# A nanobody against bacterial methionine–tRNA ligase

The starting design was a 122-residue nanobody, modelled with all three CDR loops against a bacterial methionine–tRNA ligase sequence.

Target: MSNDLPKQAETRSAAETLSPSVDSSEIVNAGTPAIQAAAQQADEQIDIELFGRVKLRVGQIESAEKIEKSKKLLKLQVNLGPTYGKRQILAGISQFYQPEELVGRKIVVVANLKPAKLMGEESQGMLLAASNQDLSVLNLVDPGQDLEVGSEVR

Starting nanobody: QVQLQESGGGSVQAGGSLTLSCAASGYTSSILAIGWFRQAPGKENEGVAAIDWDGGSTTYADSVKGRFTISRDNAKDTVYLRMNSLKPEDTAIYYCASATLANPGGGFYTYWGQGTQVTVSS

Backbone model:
């Protein structure tokens, strides 16, 4: 039962609050007051060390398909090279890309996110995309085609 | 950019029913899916049910299948979890969470409510 969904809950529980409930085992959720306050008040500056903890790689999409239970998610199989291997990534980009145009495309992936589940499918990373605020335009961040899969993005 | 507020928790005897509500506000057009999660004392968060925001397709954990129903009121941006045949082991804090296009490259629940307690006594 819980095995089907714990990874999504575990990923989101990284935004845990100090006391989200009356029980002693409560893990603070990602949407907790501290995180939400930071998001609404100002973009805080970060040190280069913090940025360096985010591991970005050139990935190549090997296959893409629609998810029957979701209108907006695509399920991608992405090769991240020898260090991080192959990953399944869920991305909310189906309104902007058809699966067949994605195969072979190189993208930029956050490789060291904890896995999560969404609508019954596991996601083992996050690709980078740029969009305008109303999401009428979205583009995958393109590292170019002449870099090897697994190249660092920094 | 999306705010979620749970309601409808409470105490009930085993075999009883409760309906939880999750009201979404803010940039709700960005929502991909809403999920209900629960955390019992001494345990990790576990997913209970999820609904695709636009398409209405649903998924359920095996432990609640047939007893719980997730649904959405399209007019109110509100998701419901109808819980029937409740058991003491359903006792937990229940959270709703949303996955949104704020992170279009990932399939993650990023906005969470503060939780509502459900207690089922034998």
């Amino acid at each position: 039962m819980s095995n089907d969904l714990p990874k999504q809950a575990e990923t989101r529980s990284a935004a845990e609050t100090l006391s989200p409930s009356v029980d002693s085992s409560e893990i603070v959720n990602a949407g907790t007051p501290a995180i939400q306050a930071a998001a609404q008040q100002a973009d805080e500056q970060i040190d280069i060390e913090l940025f360096g903890r985010v591991k970005l790689r050139v990935g190549q999409i090997e296959s893409a398909e629609k998810i029957e239970k979701s209108k907006k998610l695509l399920k991608l199989q992405v090769n991240l090279g020898p260090t991080y291997g192959k990953r399944q990534i869920l991305a909310g980009i189906s309104q902007f890309y058809q699966p067949e145009e994605l195969v072979g495309r190189k993208i930029v992936v956050v490789a060291n996110l904890k896995p999560a589940k969404l609508m019954g499918e596991e996601s083992q990373g996050m690709l980078l995309a740029a969009s305008n605020q109303d999401l009428s335009v979205l583009n995958l961040v393109d590292p170019g085609q002449d870099l090897e899969v697994g190249s660092e993005v920094r | 950019q999306v705010q979620l507020q749970e309601s409808g928790g409470g105490s009930v005897q085993a075999g009883g029913s409760l309906t939880l509500s999750c009201a979404a506000s803010g940039y709700t057009s960005s929502i991909l899916a809403i999920g209900w999660f629960r955390q019992a004392p001494g345990k990790e968060n576990e997913g209970v049910a999820a609904i695709d925001w636009d398409g209405g397709s649903t998924t359920y954990a095996d432990s609640v299948k047939g007893r719980f129903t997730i649904s959405r009121d399209n007019a109110k941006d509100t998701v419901y979890l109808r819980m029937n045949s409740l058991k003491p082991e359903d006792t937990a804090i229940y959270y709703c969470a949303s996955a949104t296009l704020a992170n279009p490259g990932g399939g993650f629940y990023t906005y969470w409510g503060q939780g509502t307690q459900v207690t089922v006594s034998s």

Numbering runs sequentially along each chain, not by an antibody scheme. The structures and binding effects described here were all computed, and none was measured.

CDR1 reached the target's Lys72, Asp134 and Leu135, while CDR2 lay along its Lys69–Lys72 loop and Met119. CDR3 made backbone hydrogen bonds to the target's Leu90, Gly92 and Leu127 and rested against several leucines. Each step applied one or more swaps to the incumbent, the best design up to that point.

## 1. G105V

The G105V variant was predicted to bind far worse and was dropped. Gly105, in CDR3, had made a backbone hydrogen bond with the target's Leu127. Valine touched the target's Ala91, Leu127 and Ala129 but lost that bond as the pose shifted. Its branched side chain probably kept the two backbones apart.

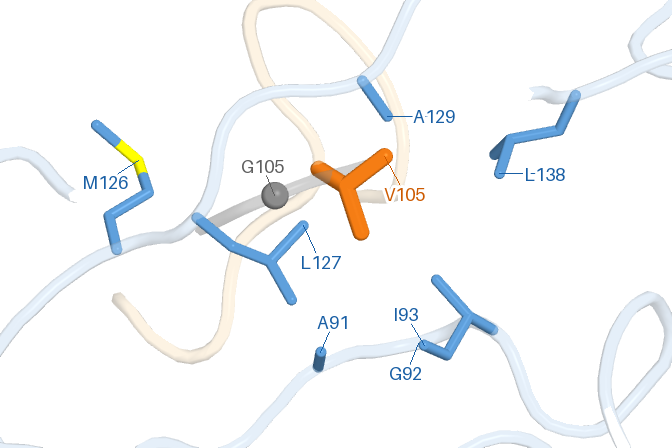
G105V beside target Ala91, Leu127 and Ala129, with the old side chain in gray, the new in orange and target residues in blue. Here and below, any dashes link polar atoms that lie close in one sampled model; a bond that most other predictions lack is treated as absent in the text.

## 2. Y27L

Predicted affinity after Y27L stayed about level, so the incumbent remained. In CDR1, Tyr27 had hydrogen-bonded to the backbone of the target's Asp134 and leaned on that residue and Leu135. Leucine found no lasting contact, suggesting that the tyrosine's interactions were worth little.

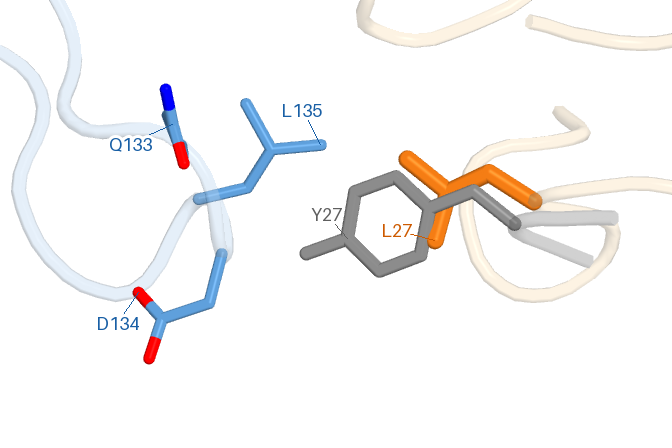
Y27L near target Gln133, Asp134 and Leu135.

## 3. F108R

The F108R form gripped the target more tightly in the model and became the incumbent. Phe108, in CDR3, had rested against the target's Leu113, Ala116 and Gly125. Arginine kept the first two contacts and added hydrogen bonds to the backbone of target Lys114, Ser123 and Gly125. Its aliphatic stem apparently stood in for the ring while its guanidinium reached backbone carbonyls that phenylalanine could not satisfy.

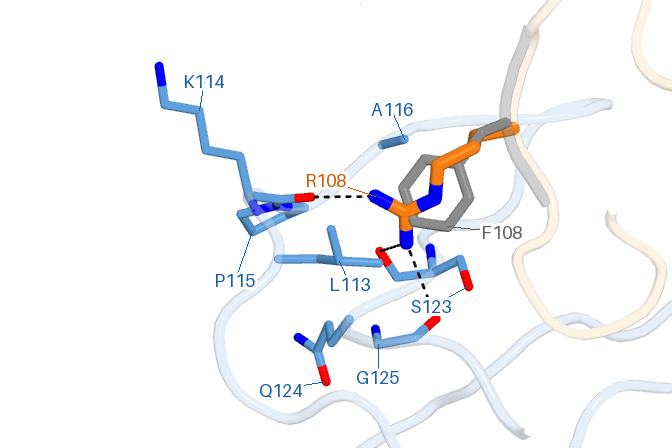
F108R among target Leu113, Lys114, Ala116, Ser123 and Gly125.

## 4. P104Y and G105M

Judged against the incumbent, P104Y with G105M greatly diminished predicted binding, and the pair was discarded. Pro104 had made a backbone hydrogen bond with the target's Gly92 and packed against Leu138, whereas tyrosine only grazed target Met126. Met105 touched target Leu127 without the old backbone bond, and the binder's Gly107 lost its bond to target Leu90. This step alone could not apportion the blame.

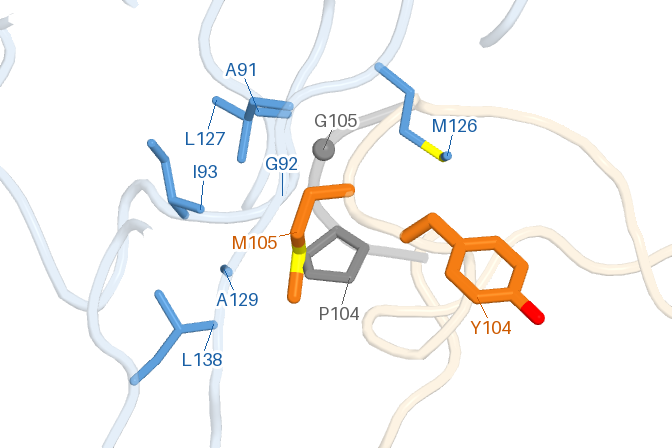
P104Y and G105M near target Gly92, Met126, Leu127 and Leu138.

## 5. L101Y

In the modelled complex, L101Y reduced affinity and was not kept. Leu101, in CDR3, had sat against the target's Gly92 and Leu135. Tyrosine retained both, reached target Lys72 and hydrogen-bonded to target Gln95, but the binder's Gly107 again let go of Leu90. The larger ring may have displaced the loop at a cost its new contacts could not repay.

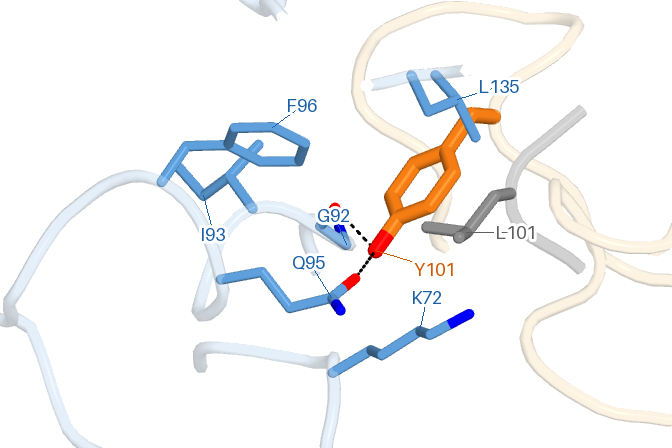
L101Y with target Lys72, Gly92, Gln95 and Leu135.

## 6. P104L

P104L was flagged for a large predicted loss of affinity and set aside. Leucine gave up proline's contacts with the target's Gly92 and Leu138 and merely brushed target residues 126–129. The backbone bonds from the binder's Gly105 and Gly107 went too. Proline's ring probably held this stretch of CDR3 in the shape those bonds needed.

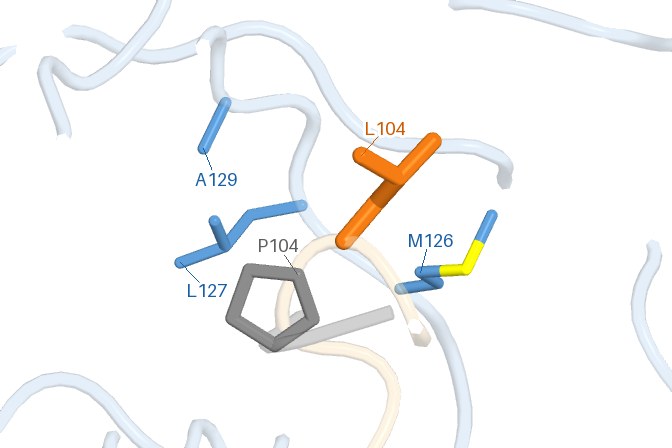
P104L near target Met126, Leu127 and Ala129, with the old binder laid onto the new pose.

## 7. G105M

The G105M variant, now on its own, was dropped for much weaker predicted binding. Methionine lost the bond to the target's Leu127 and scarcely reached Met126. The binder's Pro104, Gly107 and Arg108 each lost a contact as well. A flexible side chain thus did no better than a branched one, pointing to a simple lack of room.

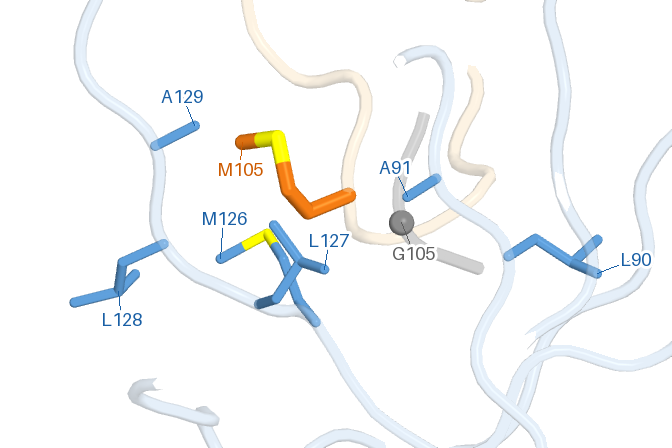
G105M near target Met126, Leu127 and Ala129.

## 8. S57G and A102E

Computed affinity increased after S57G with A102E, and both were carried forward. Ser57, in CDR2, had packed against the target's Lys69; glycine only skimmed Lys69 and Met119. Position 102, in CDR3, had no persistent target contact as either alanine or glutamate. The contacts did not explain the gain, and neither swap was tested alone.

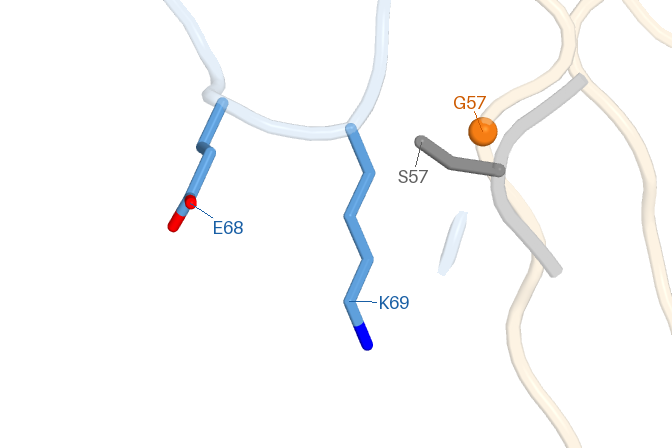
S57G beside target Glu68 and Lys69.

## 9. L32N

The L32N form was predicted to grip far less tightly, leaving the incumbent in place. Leu32, in CDR1, had lain against the target's Lys72 and Gly92, while asparagine touched Leu73 instead. A polar amide with no hydrogen-bond partner was probably a poor substitute for leucine against these nonpolar surfaces.

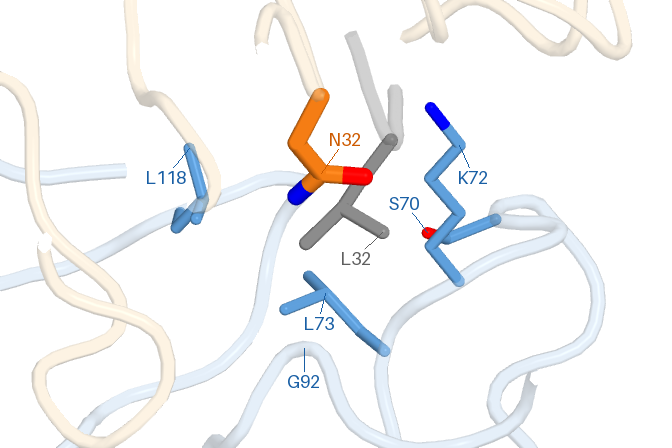
L32N among target Lys72, Leu73 and Gly92.

## 10. G105K and G107A

Relative to the incumbent, G105K with G107A weakened predicted binding and was rejected. Lys105 kept the backbone bond to the target's Leu127 and packed against it and Met126. Ala107 touched target Leu90 but lost glycine's hydrogen bond to it, and the binder's Gly106 lost one to target Ser123. Either swap could have been responsible, but preserving the Leu127 bond was evidently not enough.

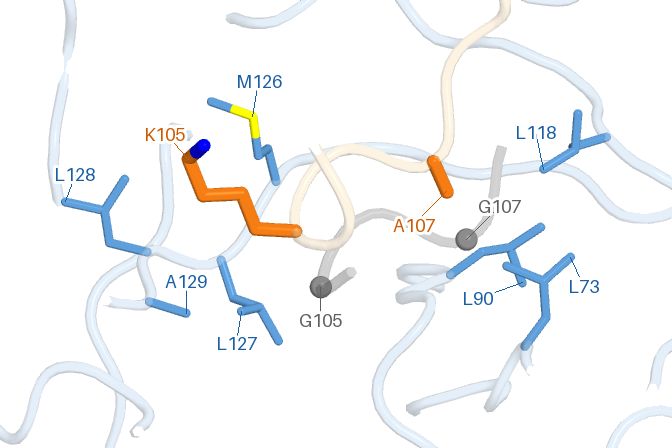
G105K and G107A near target Leu90, Met126 and Leu127.

## 11. S29Y

S29Y was roughly neutral for affinity in the modelled complex and was not adopted. Ser29, in CDR1, had by then been making only a glancing contact with the target's Lys72. Tyrosine made equally faint ones with target Gln133 and Leu135. A few contacts elsewhere slipped, and the added bulk seemed to find nothing to hold.

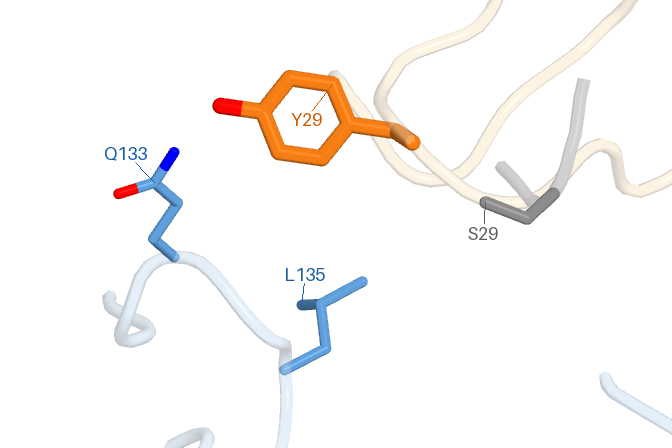
S29Y near target Gln133 and Leu135, with the old binder laid onto the new pose.

## 12. G107P

G107P was flagged for a predicted affinity gain and became the incumbent. Proline, which has no backbone NH, gave up glycine's hydrogen bond with the target's Leu90 and lightly touched target Leu73, Leu90, Ala91, Gly92 and Leu118. Its ring may have stiffened CDR3 in a useful shape amid nonpolar neighbours, though such light contacts could not settle the matter. The Leu90 bond, lost in several weaker variants, was therefore not essential.

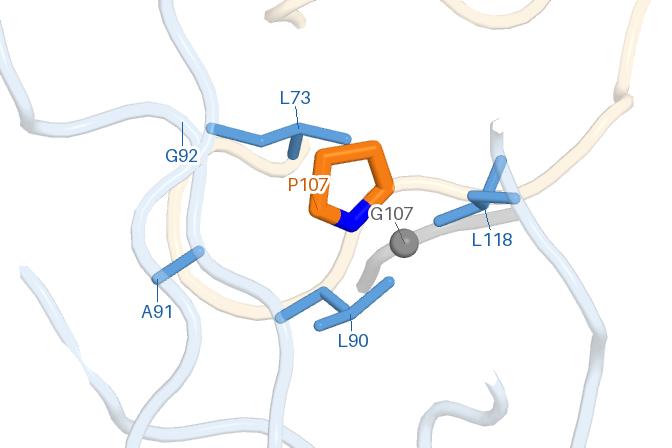
G107P among target Leu73, Leu90, Ala91, Gly92 and Leu118, with the old binder laid onto the new pose.

## 13. D52N

The D52N variant was expected to bind less well and was dropped. Asp52, in CDR2, had hydrogen-bonded to the target's Ser70 and the backbone of Lys71. Asparagine still packed against target Ser70 and Met119 but traded those bonds for one to the backbone of Lys69. A carboxylate, accepting hydrogen bonds at both oxygens, probably suited this lysine-rich loop better than a neutral amide.

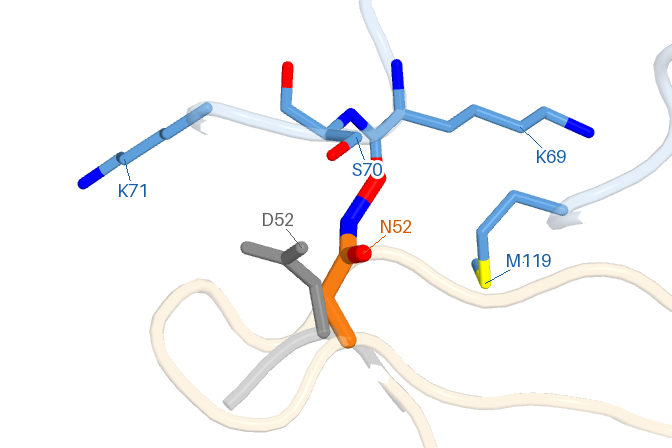
D52N with target Lys69, Ser70, Lys71 and Met119.

## 14. Y27L

Predicted affinity was again essentially maintained after Y27L, this time in the newer background, and the incumbent stood. Tyr27 had been only brushing the target's Gln133 and Asp134, and leucine held no stable contact. As the pose shifted, gains around target Lys71 and Lys72 came with losses at Met119 and Ser123.

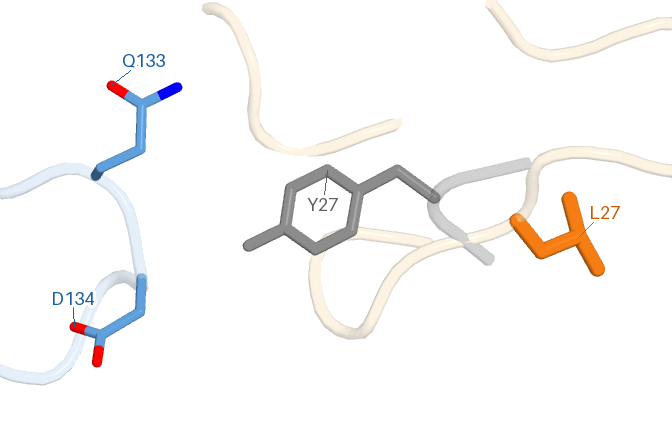
Y27L near target Gln133 and Asp134.

## 15. Y27N

The Y27N form gripped about as tightly as the incumbent in the model and did not replace it. Asparagine lost tyrosine's faint contacts with the target's Gln133 and Asp134, and the binder's Ala33 left target Met119. With aromatic, aliphatic and polar residues faring alike, position 27 appeared peripheral.

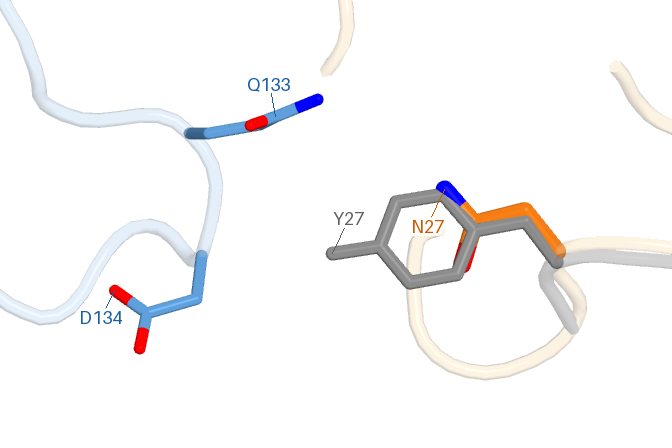
Y27N near target Gln133 and Asp134.

## The final design

The best design was the one from step 12, carrying S57G, A102E, G107P and F108R. It was predicted to bind far better than the start, with a confidently modelled interface.

Final nanobody: QVQLQESGGGSVQAGGSLTLSCAASGYTSSILAIGWFRQAPGKENEGVAAIDWDGGGTTYADSVKGRFTISRDNAKDTVYLRMNSLKPEDTAIYYCASATLENPGGPRYTYWGQGTQVTVSS

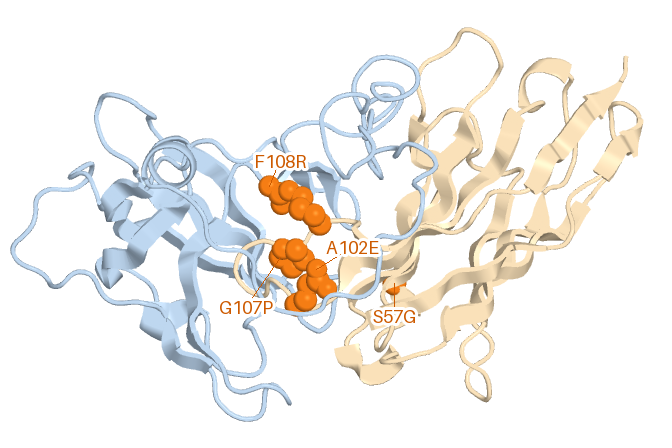
The whole final complex, with the target in pale blue, the binder in pale orange and side chains that differ from the start as orange spheres.

## What this target wants from a binder

The predictions favored a CDR3 whose backbone lay close against the target, with Pro104 bonded to target Gly92 and Gly105 to target Leu127. They preferred proline to glycine at binder position 107, and arginine to phenylalanine at 108, where it could both pack and bond to the target's backbone. Leucine was favored at binder positions 32 and 101, and aspartate at 52 against the lysine-rich loop, where the binder's untested Asp54 also made a salt bridge with target Lys72. Gly57 and Glu102 were supported only as a pair.

The predictions argued against adding a side chain at binder position 105, replacing Pro104, putting tyrosine at 101 or asparagine at 32, or neutralizing Asp52. The swaps tried at 27 and 29 made little predicted difference.